Side-chain substitutions in a minibinder against a HIRAN domain protein

The target was a HIRAN domain-containing protein from Azospirillum argentinense: MFEFAILAWKIDYSFTSNPGRFARGPYEEYQHLEVITRLVRPVRHAGKTVTVVLLGKRGTDAILNAPERSADTAPHVGTLTMRGEHRQYLGALPATAVWGLVAALGADKVRAITMNGTALSRGSASIHWISFTDALEPDEDPA

The starting design was a 75-residue minibinder: GNENLYDEVIDLMLSFSKDMEDKEPIVKELKKRVEEHMDPDSKLGKLLIWILDSMLKQIKDYKDDDDDDDDDDDQ

Folding the sequences together gives this model.
């Protein structure tokens, strides 16, 4: 499990007319929520700055409810990379969840991020769930 | 499934797990499509290129067989 204290955040949002033959409709938007964090746990990585990138995805339950998912592929919500100075999480949320999170961040009601997934292997972990909380879990360092 | 490049990059990012080396051609092709179809100086173009380059960096790190294990400051 990984735990992060939020230091800062920013949101970039774009709404544009889409002239494209590759688009779903006449309009397109993107959401890029960037959360700057300090890792708190595990202790061996504590103090490292990690950038948490959260992209909004619209209009498809298929990714979140992958009905064709095989037994060989577990659903993921993102990937954590911890390799030298390359420290980031890349993930997606439903677009409506991104806006709710931005509102909570702006109201100072979310101060921590918790992730769980695989162990780091060659500096990467597949994350199976991500949580945003008002505070970090009580600091019960098992010493 | 959309022809929206933003959505395609997100879908690839969320499928980016096992057999990471096998995905390198797919990531490179999608990067080429972003460069060909979007203004690379736009905010969206920059974001998509940055995401794809992050994935290529992860692939390169795996290929280097560099077992940067979990304890780079603990051993």
């Amino acid at each position: 499990m990984f735990e992060f204290a939020i230091l800062a955040w920013k949101i970039d949002y774009s709404f544009t007319s889409n002239p494209g033959r590759f688009a779903r409709g006449p309009y397109e938007e993107y959401q890029h929520l960037e959360v700057i964090t300090r890792l708190v746990r595990p202790v061996r990585h504590a103090g490292k700055t990690v950038t948490v990138v959260l992209l909004g995805k619209r209009g498809t339950d298929a990714i979140l409810n992958a009905p064709e998912r095989s037994a060989d592929t577990a659903p993921h919500v993102g990937t954590l990379t911890m390799r030298g100075e390359h420290r980031q999480y890349l993930g997606a949320l439903p677009a409506t969840a991104v806006w709710g999170l931005v509102a909570a961040l702006g109201a100072d009601k979310v101060r921590a991020i918790t992730m769980n997934g695989t162990a780091l292997s060659r500096g990467s972990a597949s994350i199976h769930w991500i949580s945003f909380t008002d505070a970090l879990e009580p600091d019960e360092d098992p010493a | 499934g959309n022809e929206n490049l933003y959505d395609e990059v997100i879908d690839l990012m969320l499928s980016f797990s096992k057999d990471m080396e096998d995905k390198e051609p797919i990531v490179k092709e999608l990067k080429k499509r972003v460069e060909e179809h979007m203004d690379p100086d736009s905010k969206l173009g920059k974001l998509l290129i940055w995401i794809l380059d992050s994935m290529l960096k992860q692939i390169k790190d795996y290929k280097d067989d560099d077992d940067d294990d979990d304890d780079d400051d603990d051993q």

The site lay largely on the target's strands, where L55, V77, L90 and A92 offered nonpolar surface and Y30, K57 and R83 added aromatic and charged groups. The binder met it mainly through helices 1 and 3. All structures and binding outcomes here came from computational prediction, not from experiment. Each mutant was made from, and compared with, the best design so far, called the incumbent. Residues below belong to the binder unless assigned to the target.

1. Q58M/D65A was predicted to stabilize the complex and became the incumbent. On helix 3, Q58 had hydrogen-bonded to target T81, whereas methionine lay against target L90, a plausible match of nonpolar side chains. In the following loop, A65 sat closer to target R122 than aspartate had. Either substitution could have supplied the gain.

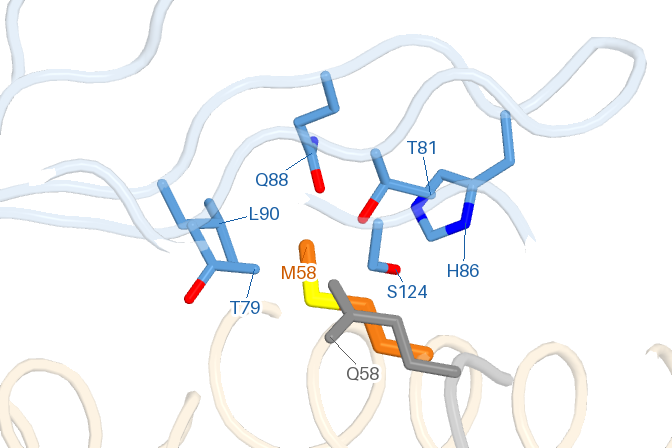
Q58M is shown near target T81, Q88 and L90, with the old side chain gray, the new one orange and target residues blue, as in all the close-ups. Each close-up shows one of several predicted models, with close polar atoms joined by dashes; the text goes by what most predictions agree on, which may be fewer bonds.

2. D61W/D64V came out behind in the prediction. Tryptophan on helix 3 touched target R83 and H86, but the backbone hydrogen bond from position 61 to target R83 disappeared, as did the hold of S17 on target S126. The large ring may have fitted poorly, while V64 remained peripheral.

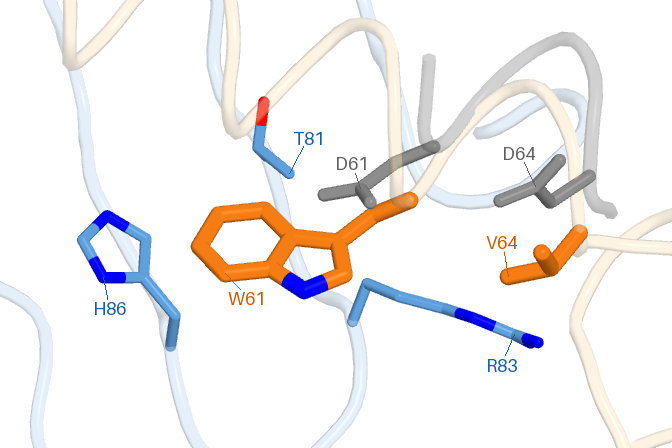
D61W/D64V is shown with target T81, R83 and H86.

3. S17Y/D64E left predicted affinity about unchanged. On helix 1, serine's hydrogen bonds to target H76 and S126 gave way to tyrosine contacts with those residues and target T118, perhaps an even exchange. E64 kept the negative charge and only grazed target R83.

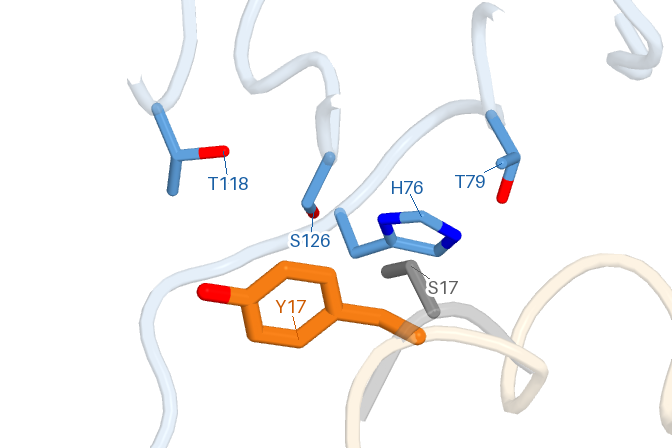
S17Y is shown with target H76, T79, T118 and S126.

4. With D11Q/D64F, the modelled interaction got weaker. Neutral glutamine on helix 1 gave up the salt bridge to target K57, and phenylalanine found little to touch near target R83. Either the lost charge pair or the unpartnered ring could have been responsible.

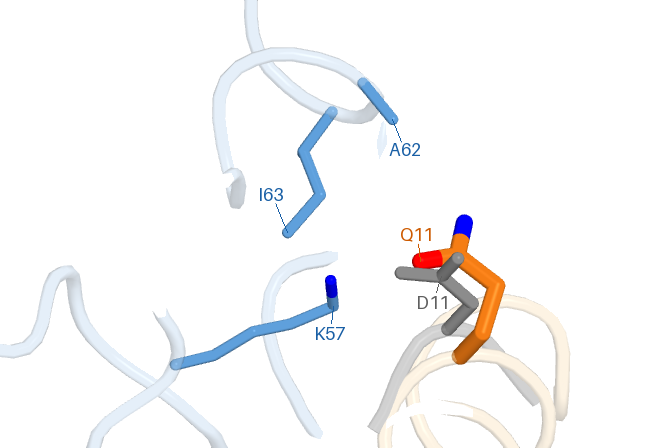
D11Q is shown with target K57, A62 and I63.

5. D7G/D64Y was expected to be a weaker binder. Glycine removed a salt bridge between D7 and target K57 and may also have loosened helix 1, since it favors helices poorly. Y64 made no lasting contact with the target.

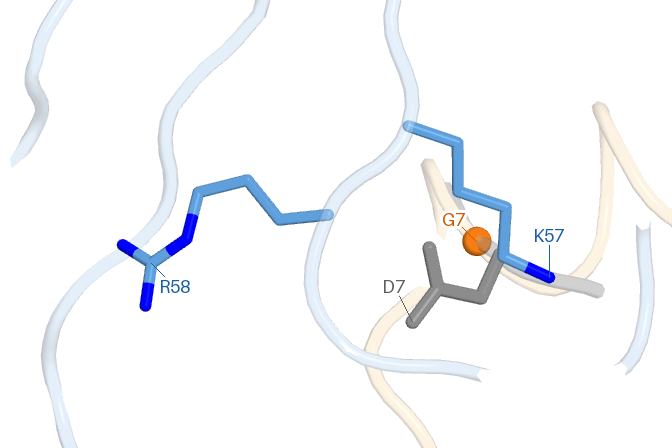
D7G is shown with target K57 and R58.

6. K43R/L44M finished level with the incumbent in the prediction. Both helix 3 substitutions were conservative. Arginine kept the salt bridge to target D12 but left target Y30, while methionine stayed against that tyrosine and also reached target T16.

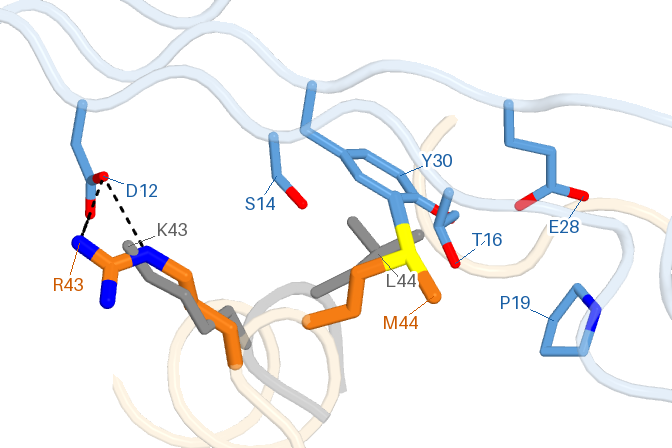
K43R/L44M is shown with target D12, T16, E28 and Y30.

7. I10Q/M58L/D69W was predicted to destabilize the complex, and the binder shifted on the target. Q10 hydrogen-bonded to the backbone of target G56 but put a polar amide against target L55, where isoleucine was probably better suited. L58 still touched target L90. On helix 4, W69 traded a salt bridge with target R83 for broad contact including target H45, M82 and L120. The shift made individual effects hard to separate.

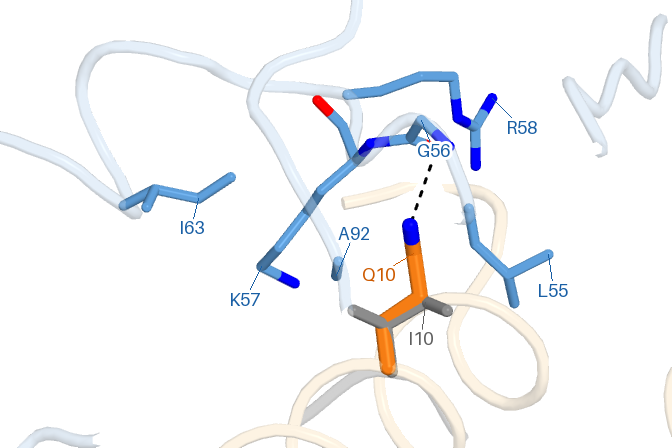
I10Q is shown with target L55, G56, K57 and A92.

8. For D11S/F16M, predicted affinity held roughly steady. Serine lost the salt bridge to target K57, and methionine, like phenylalanine, only brushed target T79. Unless M16 compensated, that salt bridge was dispensable, which cast suspicion on D64F in mutant 4.

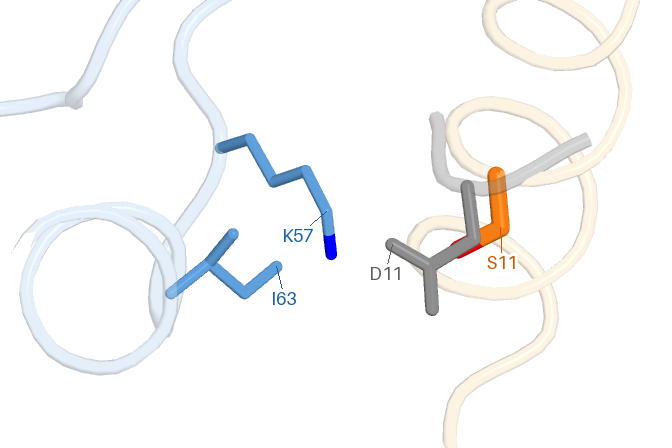
D11S is shown with target K57 and I63.

9. D11M/F16T/I51F lowered predicted affinity. M11 exchanged the salt bridge for contact with target I63, and T16 hydrogen-bonded to the backbone of target A74. On helix 3, F51 touched target L55 and L90, while M13 lost contact with target L55. The ring may have crowded this nonpolar patch.

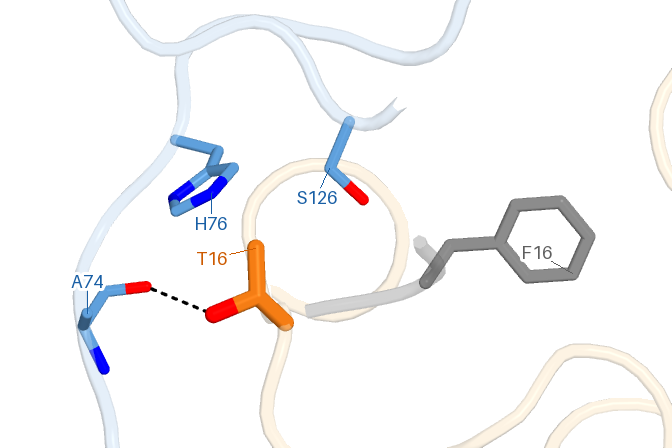
F16T is shown with target A74, H76 and S126, with the old binder superimposed on the new pose.

10. M13Q/A65V fell behind in the prediction. From helix 1, methionine had covered target L55, L90, G91 and A92. Glutamine hydrogen-bonded to the backbone of target L90 but no longer reached target L55 or A92, suggesting that nonpolar coverage was worth more. V65 added contact with target R83.

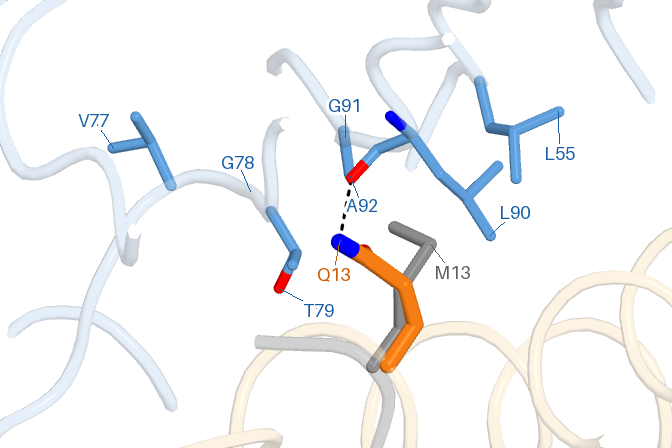
M13Q is shown with target L55, L90, G91 and A92.

11. Y6A/S17V weakened the modelled interaction. On helix 1, tyrosine had rested against target Y30 and hydrogen-bonded to the backbone of target G56; alanine did neither. Valine lost the hydrogen bonds of S17. Since mutant 3 had tolerated losing those bonds, removal of Y6 was the likelier cause.

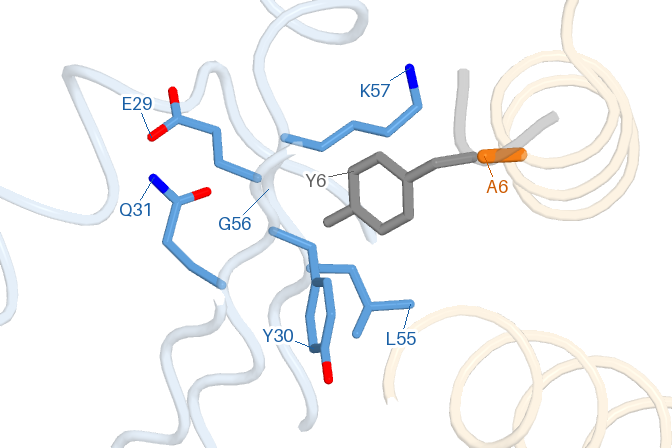
Y6A is shown with target Y30, G56 and K57.

12. E3Q/S54R increased predicted affinity and replaced the incumbent. Near the start of helix 1, E3 had lacked a stable partner. Q3 touched target E28 and R58 and hydrogen-bonded to the backbone of target E29, while N2 gained a hydrogen bond to target E28. Removing a negative charge may have eased the approach to these glutamates. On helix 3, the longer R54 reached target H86 and hydrogen-bonded to target Q88, so both substitutions plausibly helped.

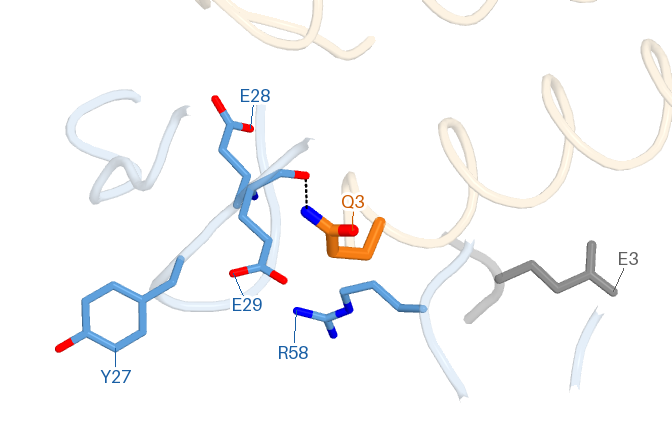
E3Q is shown with target E28, E29 and R58, with the old binder superimposed on the new pose.

13. E21A/I51L was predicted to bind more weakly. Alanine on helix 2 lost a faint contact with target R122, and leucine touched target L55 as isoleucine had. These local changes explained little, although farther away N2 and Q3 lost their hydrogen bonds to the target.

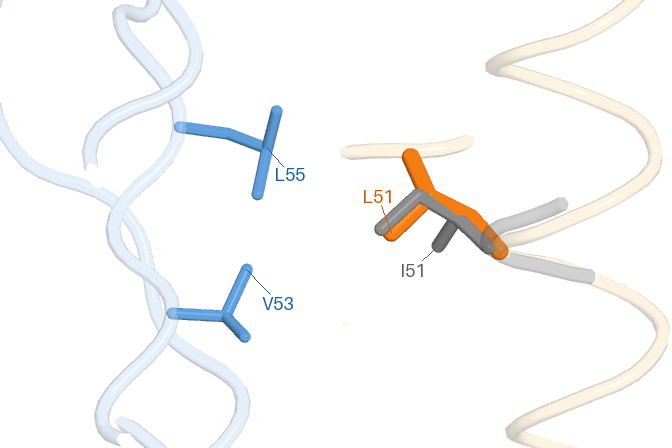
I51L is shown with target V53 and L55.

14. S17P/H37N/Q75N made no clear difference to predicted affinity. Proline settled against target T79 and S126, where serine had been only loosely engaged in this incumbent. N37 on helix 2 and the terminal N75 had little or no contact with the target, consistent with peripheral roles.

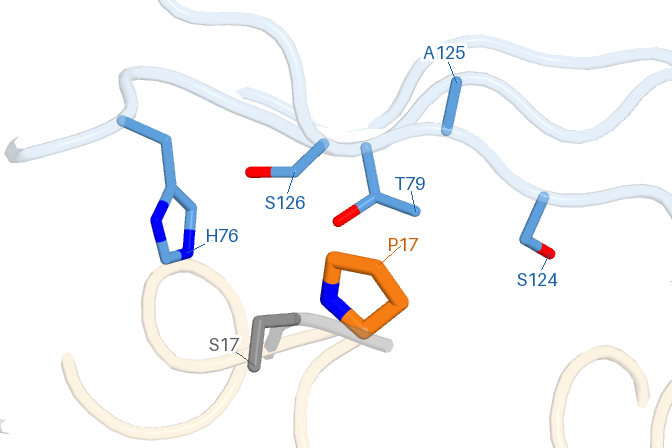
S17P is shown with target H76, T79 and S126.

15. M13S/D66H sharply decreased predicted affinity. Serine kept contact with target L90 but lost target L55 and G91, and the hydrogen bonds of N2 and Q3 vanished. In the loop, H66 gained a hydrogen bond to target R122. Together with mutant 10, this suggested that position 13 needed a long nonpolar side chain.

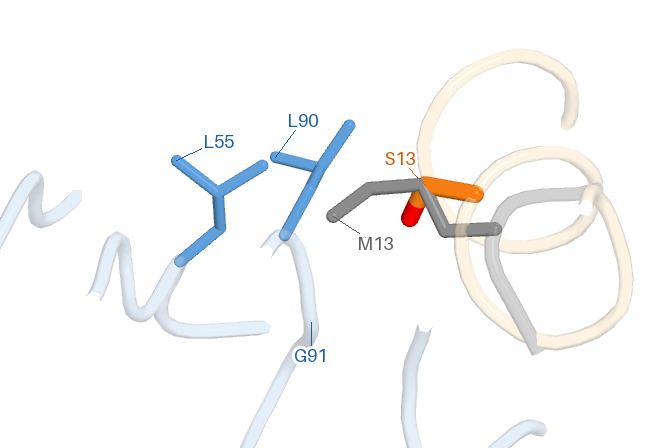
M13S is shown with target L55, L90 and G91.

16. K18D/L44M came out ahead in the prediction and was carried forward. On helix 1, lysine had only skimmed target S126, whereas aspartate hydrogen-bonded to target H76. M44 added target E29 to its contacts with target E28 and Y30, and L14 gained contact with target G91 and A92. Mutant 6 had included L44M without benefit, hinting at K18D, but its partner substitution and background differed.

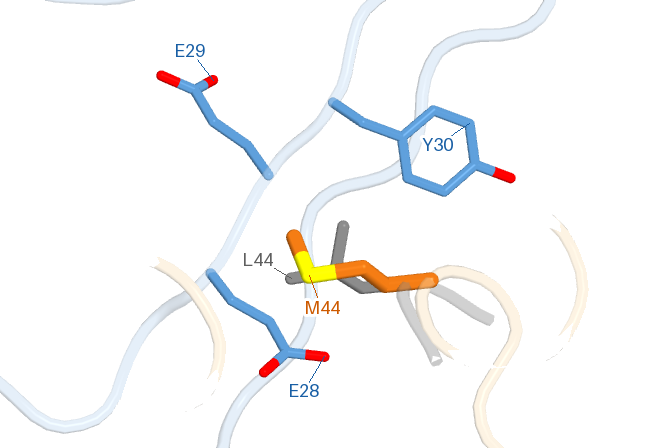
L44M is shown with target E28, E29 and Y30.

17. Q3M/F16W was expected to be a much weaker binder. Methionine could not reproduce the amide's hydrogen bond to the backbone of target E29 and lost steady contact altogether; N2 also released target E28. Tryptophan touched target T79 as phenylalanine had. The lost polar contacts offered the readiest explanation, though the extra bulk at position 16 may have contributed.

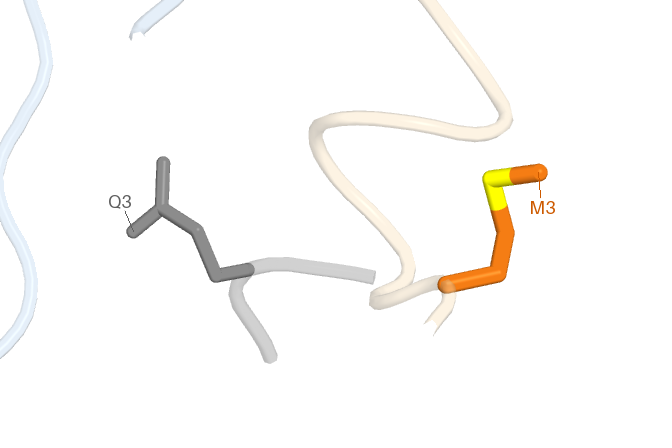
Q3M is shown with the old binder superimposed on the new pose and no target residue near enough to draw.

18. With G1S/I51V/D61V, the modelled interaction got stronger, and the mutant became the incumbent. The terminal S1 only brushed target R24, and the smaller V51 kept contact with target L55. V61 lost a backbone hydrogen bond to target R83 but nestled against target T81, R83 and H86. Compact valine may have fitted where tryptophan had not, although no substitution was tested alone.

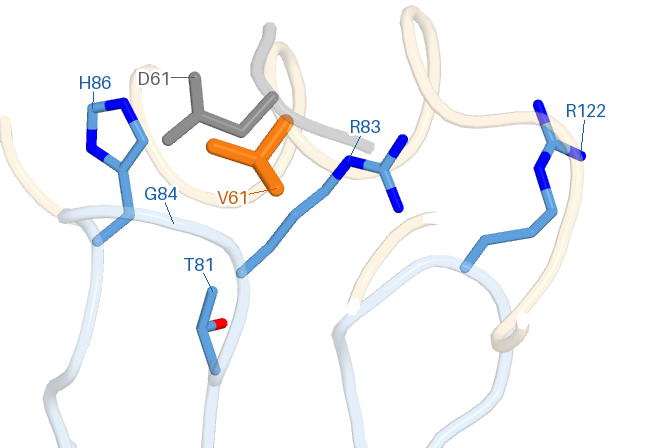
D61V is shown with target T81, R83 and H86.

Mutant 18 was the best design overall, with a confidently modelled interface and predicted binding far stronger than at the start. It carried G1S/E3Q/K18D/L44M/I51V/S54R/Q58M/D61V/D65A, giving the sequence: SNQNLYDEVIDLMLSFSDDMEDKEPIVKELKKRVEEHMDPDSKMGKLLIWVLDRMLKMIKVYKDADDDDDDDDDQ

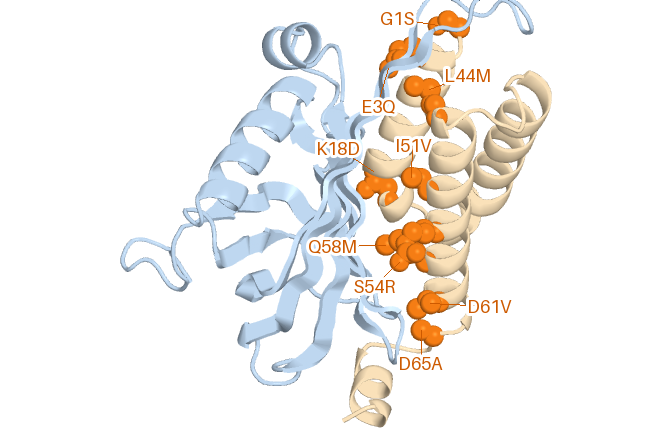
The final complex is shown with the target pale blue, the binder pale orange and the side chains that differ from the start as orange spheres.

Because substitutions always came in groups, the preferences at single positions remained inferences. The predictions favored a nonpolar center, with I10, M13, L14, L47, V51 and M58 covering the patch around target L55, L90, G91 and A92. The best-supported needs were a long nonpolar side chain at 13, tyrosine at 6 beside target Y30 and G56, and glutamine at 3 to hydrogen-bond with the backbone of target E29. Around the center, the predictions favored arginine at 54 for target Q88, aspartate at 18 for target H76, and valine at 61 against target T81, R83 and H86. Positions 11 and 17 tolerated some replacements. Changes to avoid, judging by the mutants predicted to bind more weakly, were polar residues at 10 or 13, glycine at 7, large rings at 51 or 61, hydrophobic residues at the peripheral position 64, and anything that detached N2 and Q3 from target E28 and E29.